# Designing a nanobody against Sinobaca thioredoxin

The target is thioredoxin from Sinobaca.

Target sequence: MEQINKEQLKQLKETSSGAVFYASPFCRTCQIAERVIEPMRKLYDVPFYKVNINEIPQEAVTEKIQSVPCLIVFKDGEPVKKMYTFDNPPYVLEQLHGELQSTLK

Starting nanobody, numbered sequentially along the chain like the target: DVQLVESGGGLVQPGGSLRLSCAASESIISTSIMAWYRQGPGEQRELVAVIVPGGMAAYADSVKGRFTISRDNAKNMVYLLMSNLRPEDTAVYYCNRLSRSPWGQGTQVTVSS

Structure prediction before any mutation:
């Protein structure tokens, strides 16, 4: 997943669609979650980005992020899905498909 | 869920300092975003400061430069160091995980001459 900075995230949230994976580099559960998401993201014709929450702590306030890892799906700049659970790959895929099936490659 | 207990409040003169503490009943999940909130008399509860797992923080404009949030995951503690206190900082202060309920009892801070 491409890691993006504050300015790139702001541009995405203006009018774009995609998914943002919020993580910390010292978070083992974040590393496991990324390994689950990485093959799944390739199914969809929208970008998946990674944000280091330590670089943008205000984002936690803005999007009401309770913990990392967290994945937020944006459609046309609006948050439409927020996910915290990644230890069950079939469940994760079901949730992503529910939001992103229209973008299947 | 983790139970969180606030302490360290008291009566202080304007310009004074206090350090608030937030003790967890069990380990603070190292992945949690922690926050301090406050509620003044007749006011809505407002977010004061937030700290992310890596230790970076964000603050309400009204407290920037005067308040510092910190965390000690090994001790299951979150702190709020308050400096240059003003009467408008008078409130009950609450510690919580960001955007979570329920709330603890809080700790009263009163800034008065």
């Amino acid at each position: 997943m491409e890691q993006i900075n504050k300015e790139q995230l702001k541009q995405l949230k203006e009018t774009s669609s995609g998914a943002v994976f919020y993580a910390s580099p010292f978070c083992r559960t974040c590393q496991i979650a990324e390994r689950v998401i990485e093959p799944m993201r390739k199914l969809y014709d929208v970008p998946f980005y990674k944000v280091n929450i330590n670089e943008i702590p205000q984002e936690a306030v803005t999007e009401k992020i309770q913990s990392v890892p967290c994945l937020i799906v944006f459609k046309d700049g609006e948050p439409v899905k927020k996910m915290y659970t990644f230890d069950n790959p079939p469940y994760v895929l079901e949730q992503l498909h529910g939001e992103l099936q229209s973008t299947l490659k | 869920d983790v139970q969180l207990v606030e302490s360290g409040g008291g009566l202080v003169q304007p310009g004074g300092s206090l350090r608030l503490s937030c003790a967890a009943s069990e380990s603070i999940i190292s992945t949690s975003i922690m926050a301090w909130y406050r509620q003044g008399p007749g006011e809505q509860r407002e977010l004061v400061a937030v700290i992310v797992p890596g230790g970076m923080a964000a603050y309400a404009d009204s407290v920037k430069g005067r308040f510092t949030i910190s965390r000690d995951n090994a001790k299951n503690m979150v702190y709020l160091l308050m400096s240059n206190l003003r009467p408008e900082d008078t409130a009950v202060y609450y510690c919580n995980r960001l955007s979570r309920s329920p709330w603890g009892q809080g700790t009263q801070v009163t800034v008065s001459s």

All structures and binding outcomes here are computer predictions, not measurements.

1. What does M56K, in the binder's CDR2 loop, do to the starting design? Predicted affinity decreases. Met56 rests against the target's Asn54, whereas the lysine mutant has no reliable modelled pose. A positive charge may be unwelcome here, though without a pose that is a guess. The starting design remains the reference, the best design so far, on which the next mutant is built.

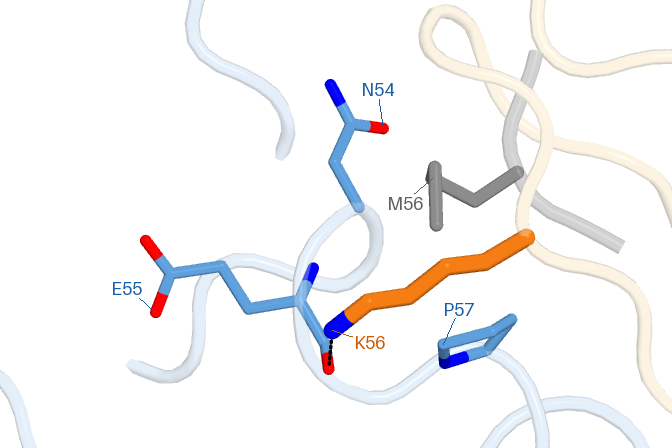
M56K near the target's Asn54, Glu55 and Pro57, with the old side chain in gray, the new one in orange and target residues in blue. Throughout, dashed lines are the polar contacts of just the one model drawn; the description keeps to bonds found in a majority of the models.

2. How does the binder fare with V52T and A58F together, both in CDR2? The predicted effect is positive. Val52 lies against the target's Ile53, Asn54 and Pro57. Threonine, similar in shape but bearing a hydroxyl, keeps contact with Asn54 and Pro57 and adds a hydrogen bond to Asn54. Ala58 hardly reaches the target's Gln58, while phenylalanine covers both Gln58 and Val61. Either swap could account for the gain, which comes even though the binder's Ser99 loses its backbone hydrogen bond to the target's Gln66. Both are carried into the new reference.

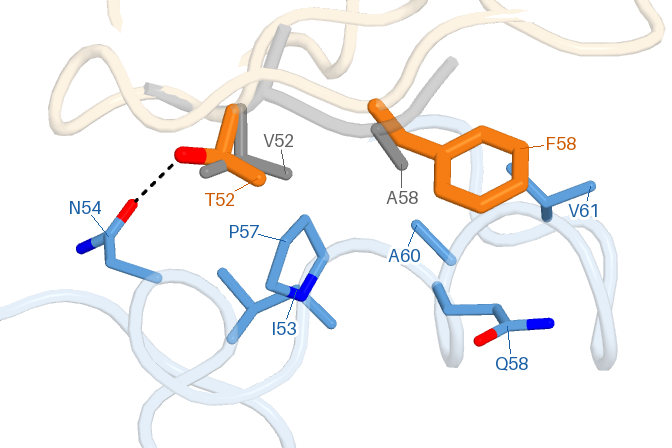
V52T and A58F with the target's Ile53, Asn54, Pro57, Gln58 and Val61.

3. What happens when T52N puts a different polar side chain at binder position 52? Predicted affinity decreases sharply, and the reference stands. Thr52 both hydrogen-bonds to the target's Asn54 and fits against Asn54 and Pro57; with asparagine, no dependable pose emerges. Asparagine can also form hydrogen bonds, so its longer reach and lack of a methyl group are the likelier trouble.

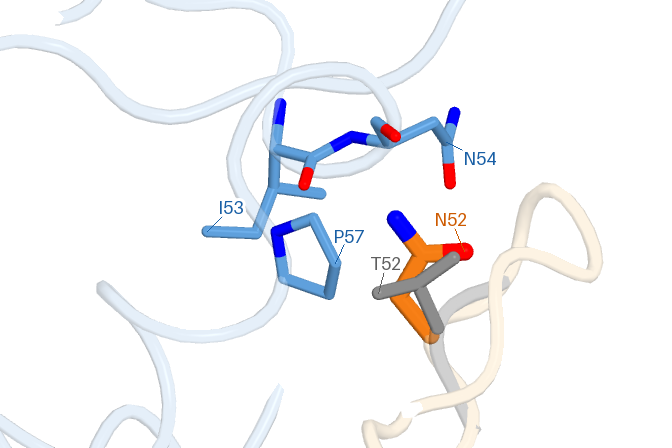
T52N laid onto the reference pose, beside the target's Ile53, Asn54 and Pro57.

4. What about I33T, in CDR1? This swap is predicted to be severely damaging and is dropped. Ile33 nestles among the target's Ala60, Ile65, Gln66 and Ser67, and its backbone hydrogen-bonds to that of Gln66. The mutant cannot be placed on the target with confidence. Threonine keeps the branched shape but is shorter and more polar, which suggests that this site needs isoleucine's hydrophobic bulk.

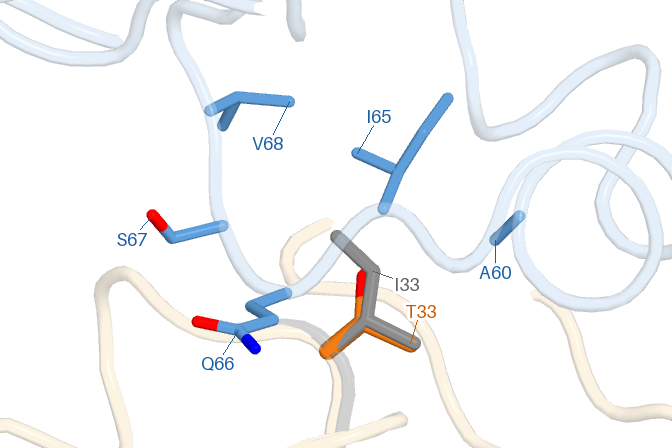
I33T laid onto the reference pose, with the target's Ala60, Ile65, Gln66 and Ser67.

5. What does adding a methyl group in CDR2 with G54A do? The predicted effect is strongly negative, so glycine stays. The binder's Gly54 makes a backbone hydrogen bond to the target's Asn54. The mutant adopts another pose, in which Ala54 has no consistent contact. Glycine allows close approach and backbone angles that other residues resist, and the loop may depend on either.

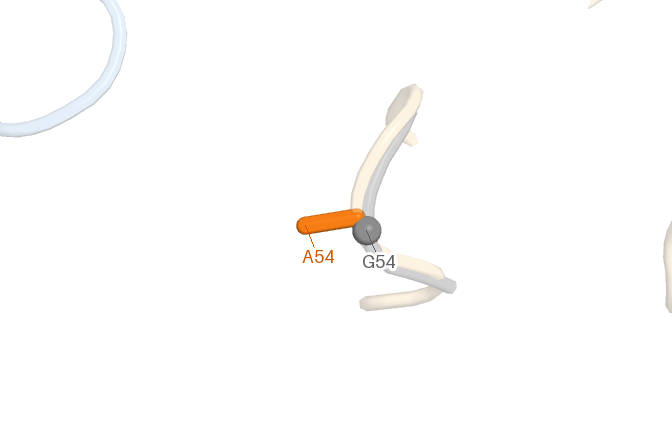
G54A, with the reference laid onto the mutant's pose and no target residue near enough to draw.

6. And if T52G removes the side chain at binder position 52? Predicted affinity decreases steeply, and Thr52 is retained. Its hydrogen bond to the target's Asn54 and its packing with Asn54 and Pro57 disappear, and the binder settles elsewhere, with no stable contact from Gly52. The threonine side chain seems to help hold CDR2 in place.

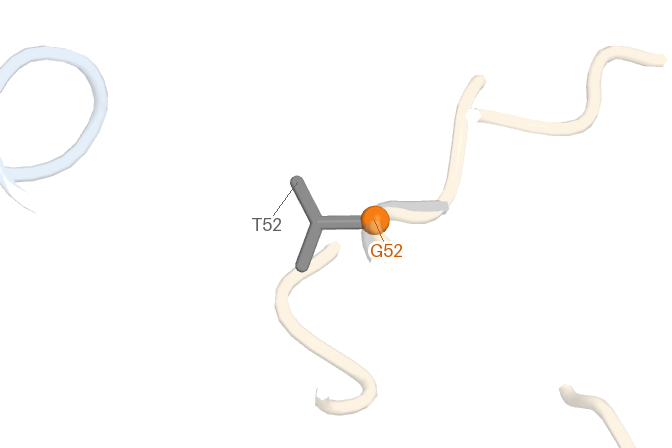
T52G, with the reference laid onto the mutant's pose and no target residue within drawing range.

7. How does the same kind of trimming play out in CDR3, with S99G? It is predicted to be advantageous, and this mutant becomes the reference. Ser99 leans on the target's Lys64, while Gly99 only grazes the target's Gln66. The neighboring binder residue, Leu98, now packs against Lys64. Extra room or flexibility may let the loop sit more comfortably.

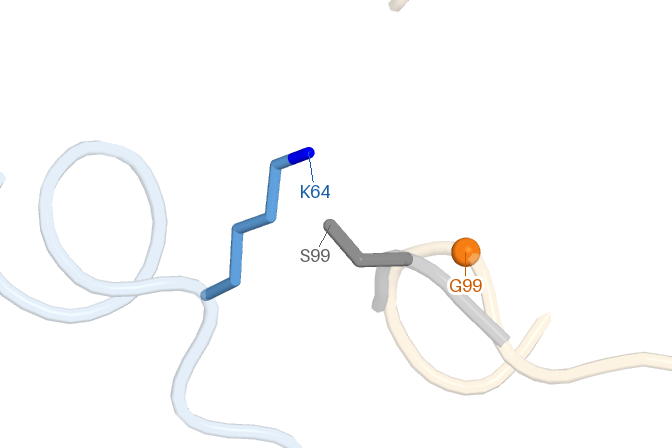
S99G beside the target's Lys64.

8. What follows from P53L, in CDR2? Predicted affinity decreases by a wide margin, and the proline is kept. Pro53 only brushes the target's Ser24, Ile53, Asn54 and Val68, yet the mutant takes a different pose, with Leu53 making no lasting contact. Such light contacts hardly explain the loss. Proline's ring may set the shape of the loop, or leucine may be too large for the space.

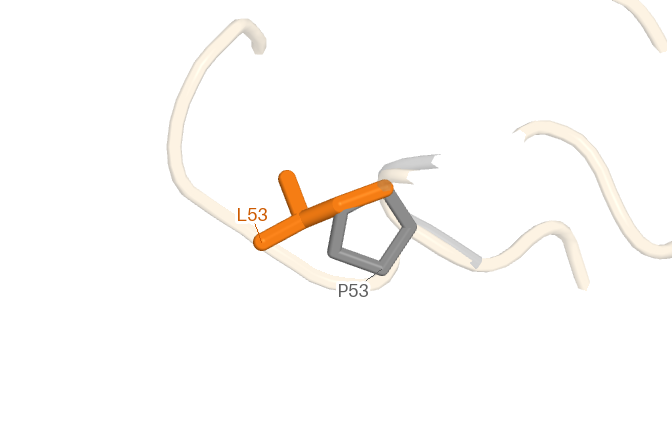
P53L, with the reference laid onto the mutant's pose and no target residue close enough to show.

9. What comes of introducing aromatic rings with T31Y in CDR1 and G99F in CDR3? The predicted effect is negative, leaving the reference unchanged. Tyr31 preserves the backbone hydrogen bond to the target's Val68, but Thr31's packing on that residue is gone. Phe99 reaches the target's Lys64, which the binder's Leu98 no longer contacts. The ring may displace Leu98, although the cost cannot be assigned to either swap alone.

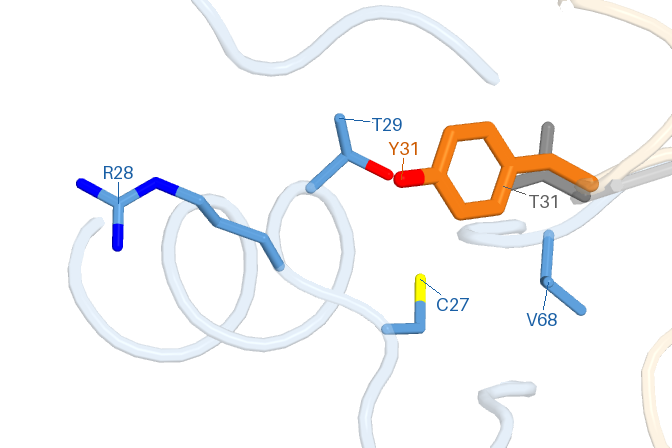
T31Y with the target's Cys27, Arg28, Thr29 and Val68.

10. Back in CDR2, what is the effect of M56G? Predicted affinity increases. Methionine's packing against the target's Asn54 is given up, and Gly56 just skims Asn54 and Pro57. The contacts alone do not explain the gain, but a long side chain here may hinder the rest of the loop, which would also fit the lysine result. Gly56 joins the reference.

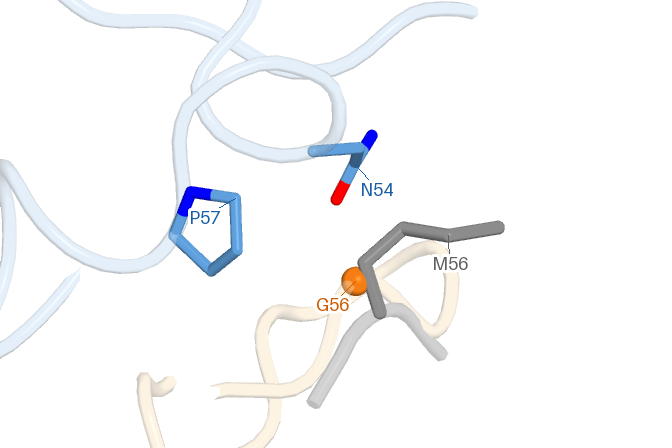
M56G next to the target's Asn54 and Pro57.

11. How does CDR2 respond to T52S combined with F58E? The pair is predicted to be damaging and is set aside. By now Thr52 packs with the target's Ile53, Asn54 and Pro57, and Phe58 with the target's Pro57, Gln58 and Val61. Serine keeps the hydrogen bond to Asn54 but lets go of Pro57; glutamate stays on Pro57 and Gln58 but loses Val61. Each swap sheds nonpolar contact, so either or both may be responsible.

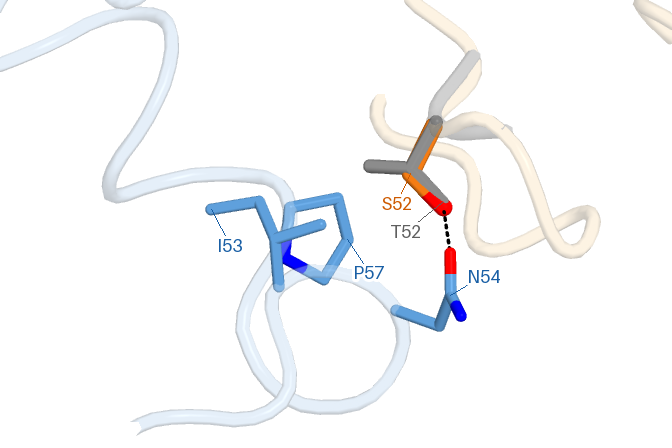
T52S with the target's Ile53, Asn54 and Pro57.

12. What if T52Y and G54N enlarge both of these CDR2 residues at once? The predicted effect is heavily negative, and neither is adopted. In the reference, Thr52 and the backbone of Gly54 both hydrogen-bond to the target's Asn54, while the mutant yields no trustworthy pose. Crowding is a plausible cause, though these swaps cannot be separated, and both positions have already proved sensitive on their own.

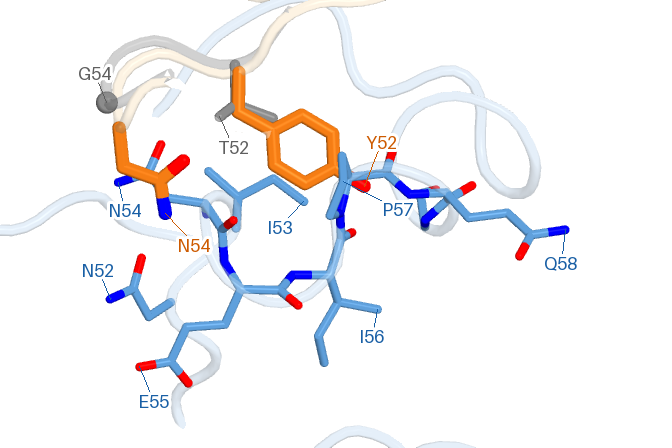
T52Y and G54N laid onto the reference pose, near the target's Ile53, Asn54, Glu55 and Pro57.

13. What does a branched hydrophobic residue do at binder position 56, in G56I? Predicted affinity decreases greatly, so Gly56 remains. Isoleucine does pack against the target's Asn54 and Pro57, which glycine scarcely meets. However, the binder's Thr52 loses the target's Ile53, and its Phe58 loses the target's Pro57. Bulk here appears to prop the loop away from the surface, consistent with glycine also outperforming methionine.

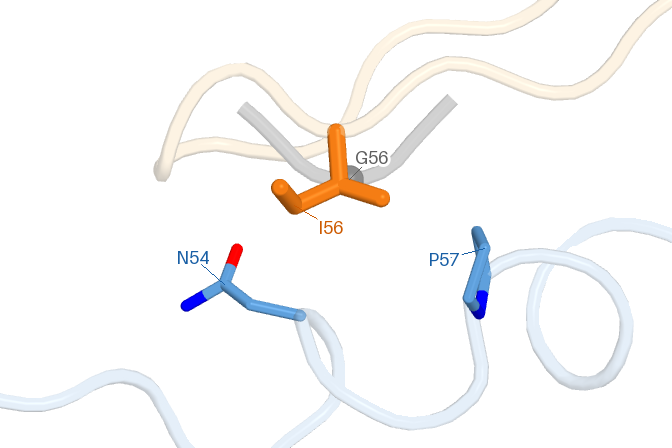
G56I beside the target's Asn54 and Pro57.

14. Where do A57L in CDR2 and R100Q in CDR3 lead? They are predicted to be tolerated, with no clear gain, and the reference holds. Leu57, like Ala57, only skirts the target's Pro57, and Gln100 retains little of Arg100's contact with the target's Gln66. The binder's Phe58 also slips off the target's Pro57, and its Leu98 off the target's Lys64. These particular contacts therefore seem dispensable, unless something else offsets their loss.

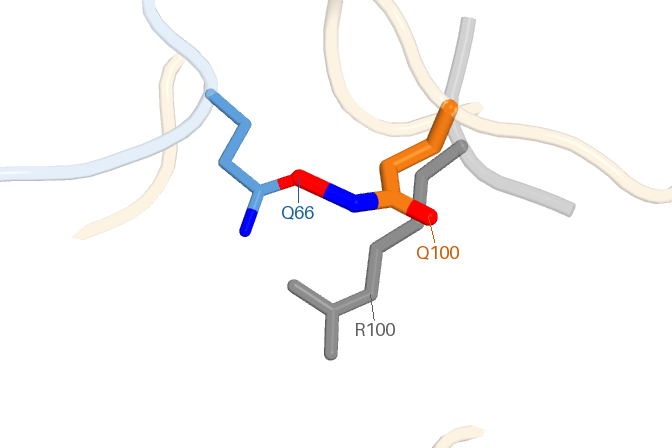
R100Q with the target's Gln66.

15. What about S32H in CDR1 alongside A57S in CDR2? Predicted affinity is essentially unchanged, and neither swap is kept. Ser32 lies at the fringe of the target's Gln66 and Ser67, and histidine comes to rest on Ser67. Ser57 stays as marginal to the target's Pro57 as alanine is. Both binder positions appear to be peripheral.

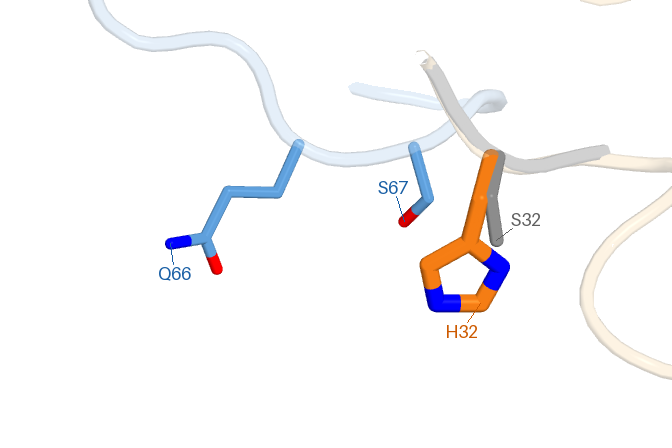
S32H near the target's Gln66 and Ser67.

16. How does CDR1 take T31V together with S32Y? The predicted effect is neutral, so the reference stays. At this stage Thr31 meets the target's Val68 only through their backbone hydrogen bond. Valine keeps that bond and adds packing on Val68, while Tyr32 lies against the target's Ser67. The bond needs no particular side chain, which may explain why it survives with both valine and tyrosine at position 31.

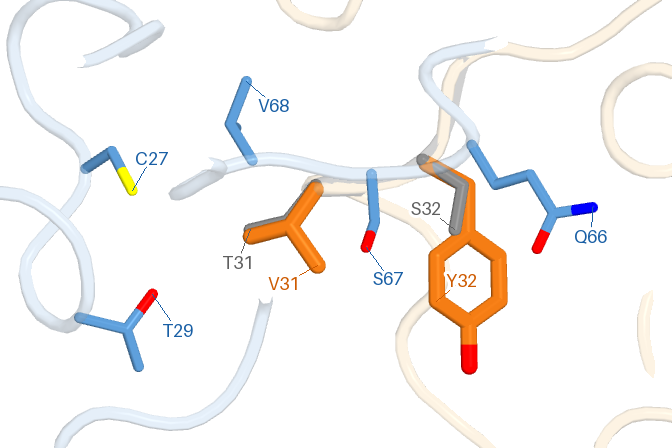
T31V and S32Y with the target's Cys27, Thr29, Gln66, Ser67 and Val68.

17. What does lengthening a CDR2 side chain by one carbon, with V50I, achieve? It is predicted to be tolerated but no better, and valine is retained. Val50 sits against the target's Val61, and isoleucine holds that contact while extending to the target's Pro57. This nonpolar patch seems to accommodate either residue.

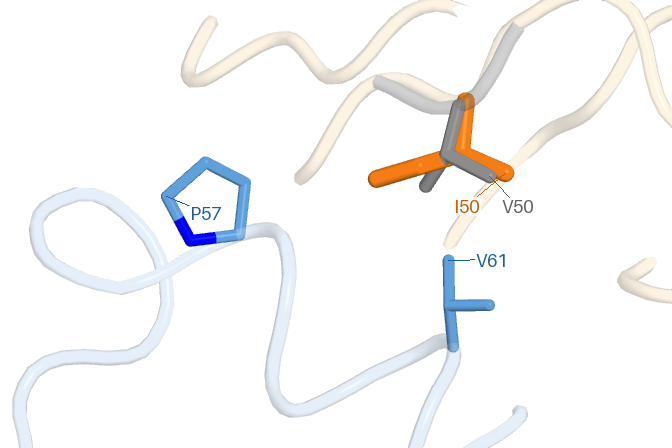
V50I with the target's Pro57 and Val61.

18. And what does V50E do at the same binder position? Predicted affinity decreases drastically, and the swap is discarded. Where Val50 meets the target's Val61, glutamate leaves the complex without a credible pose. Since isoleucine is accepted, the likely problem is burying a charge against a hydrophobic surface.

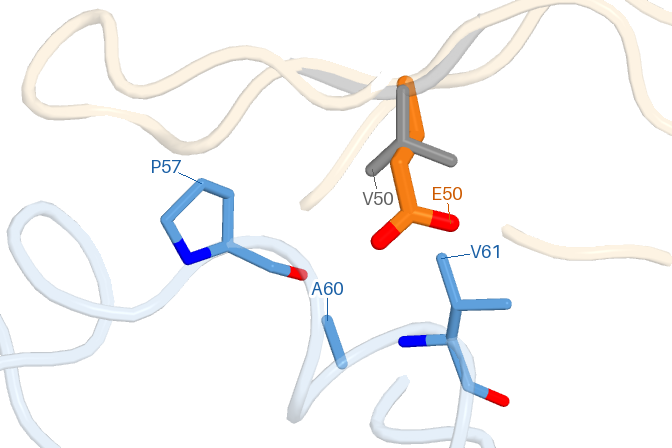
V50E laid onto the reference pose, near the target's Pro57, Ala60 and Val61.

The best design overall is mutant 10, which carries V52T, M56G, A58F and S99G. Its modelled interface is confident, and its predicted affinity is far above that of the starting design.

Final sequence: DVQLVESGGGLVQPGGSLRLSCAASESIISTSIMAWYRQGPGEQRELVAVITPGGGAFYADSVKGRFTISRDNAKNMVYLLMSNLRPEDTAVYYCNRLGRSPWGQGTQVTVSS

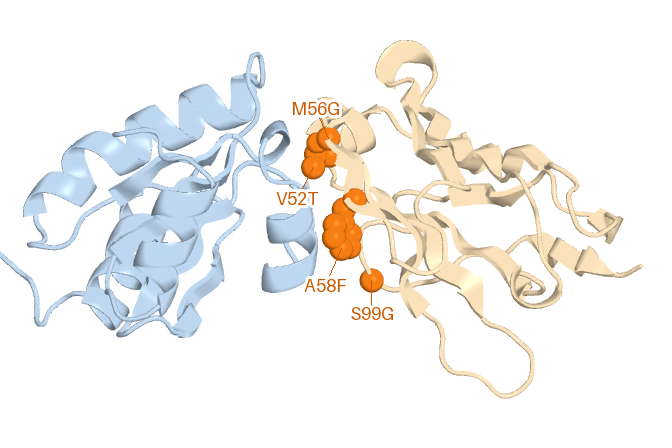
The final complex, with the target in pale blue, the binder in pale orange and side chains that differ from the start as orange spheres.

For this target, the predictions favor a close-fitting CDR2 around the target's Ile53, Asn54 and Pro57. Binder position 52 does best as threonine, small enough to fit and able both to pack and to hydrogen-bond. Pro53 and Gly54 are best preserved, and position 56 favors glycine. The target's Val61 calls for hydrophobic partners: valine or isoleucine at binder position 50, supported by Leu47 in the framework, which is never varied, and Phe58, whose benefit is seen only together with Thr52.

Along the target's Ala60 and its stretch from Lys64 to Val68, the predictions favor Ile33 as a hydrophobic anchor, backbone hydrogen bonds from binder positions 31 and 33, and glycine at 99 beside Leu98. Binder positions 32, 57 and 100 look permissive, with no predicted gain from the swaps tried. The changes to avoid are a charge at 50, a smaller polar residue at 33, bulk at 54 or 56, and departures from Thr52 or Pro53. Added contact alone is a poor guide, since predicted affinity can rise when a side chain is removed and fall when a new one packs against the target.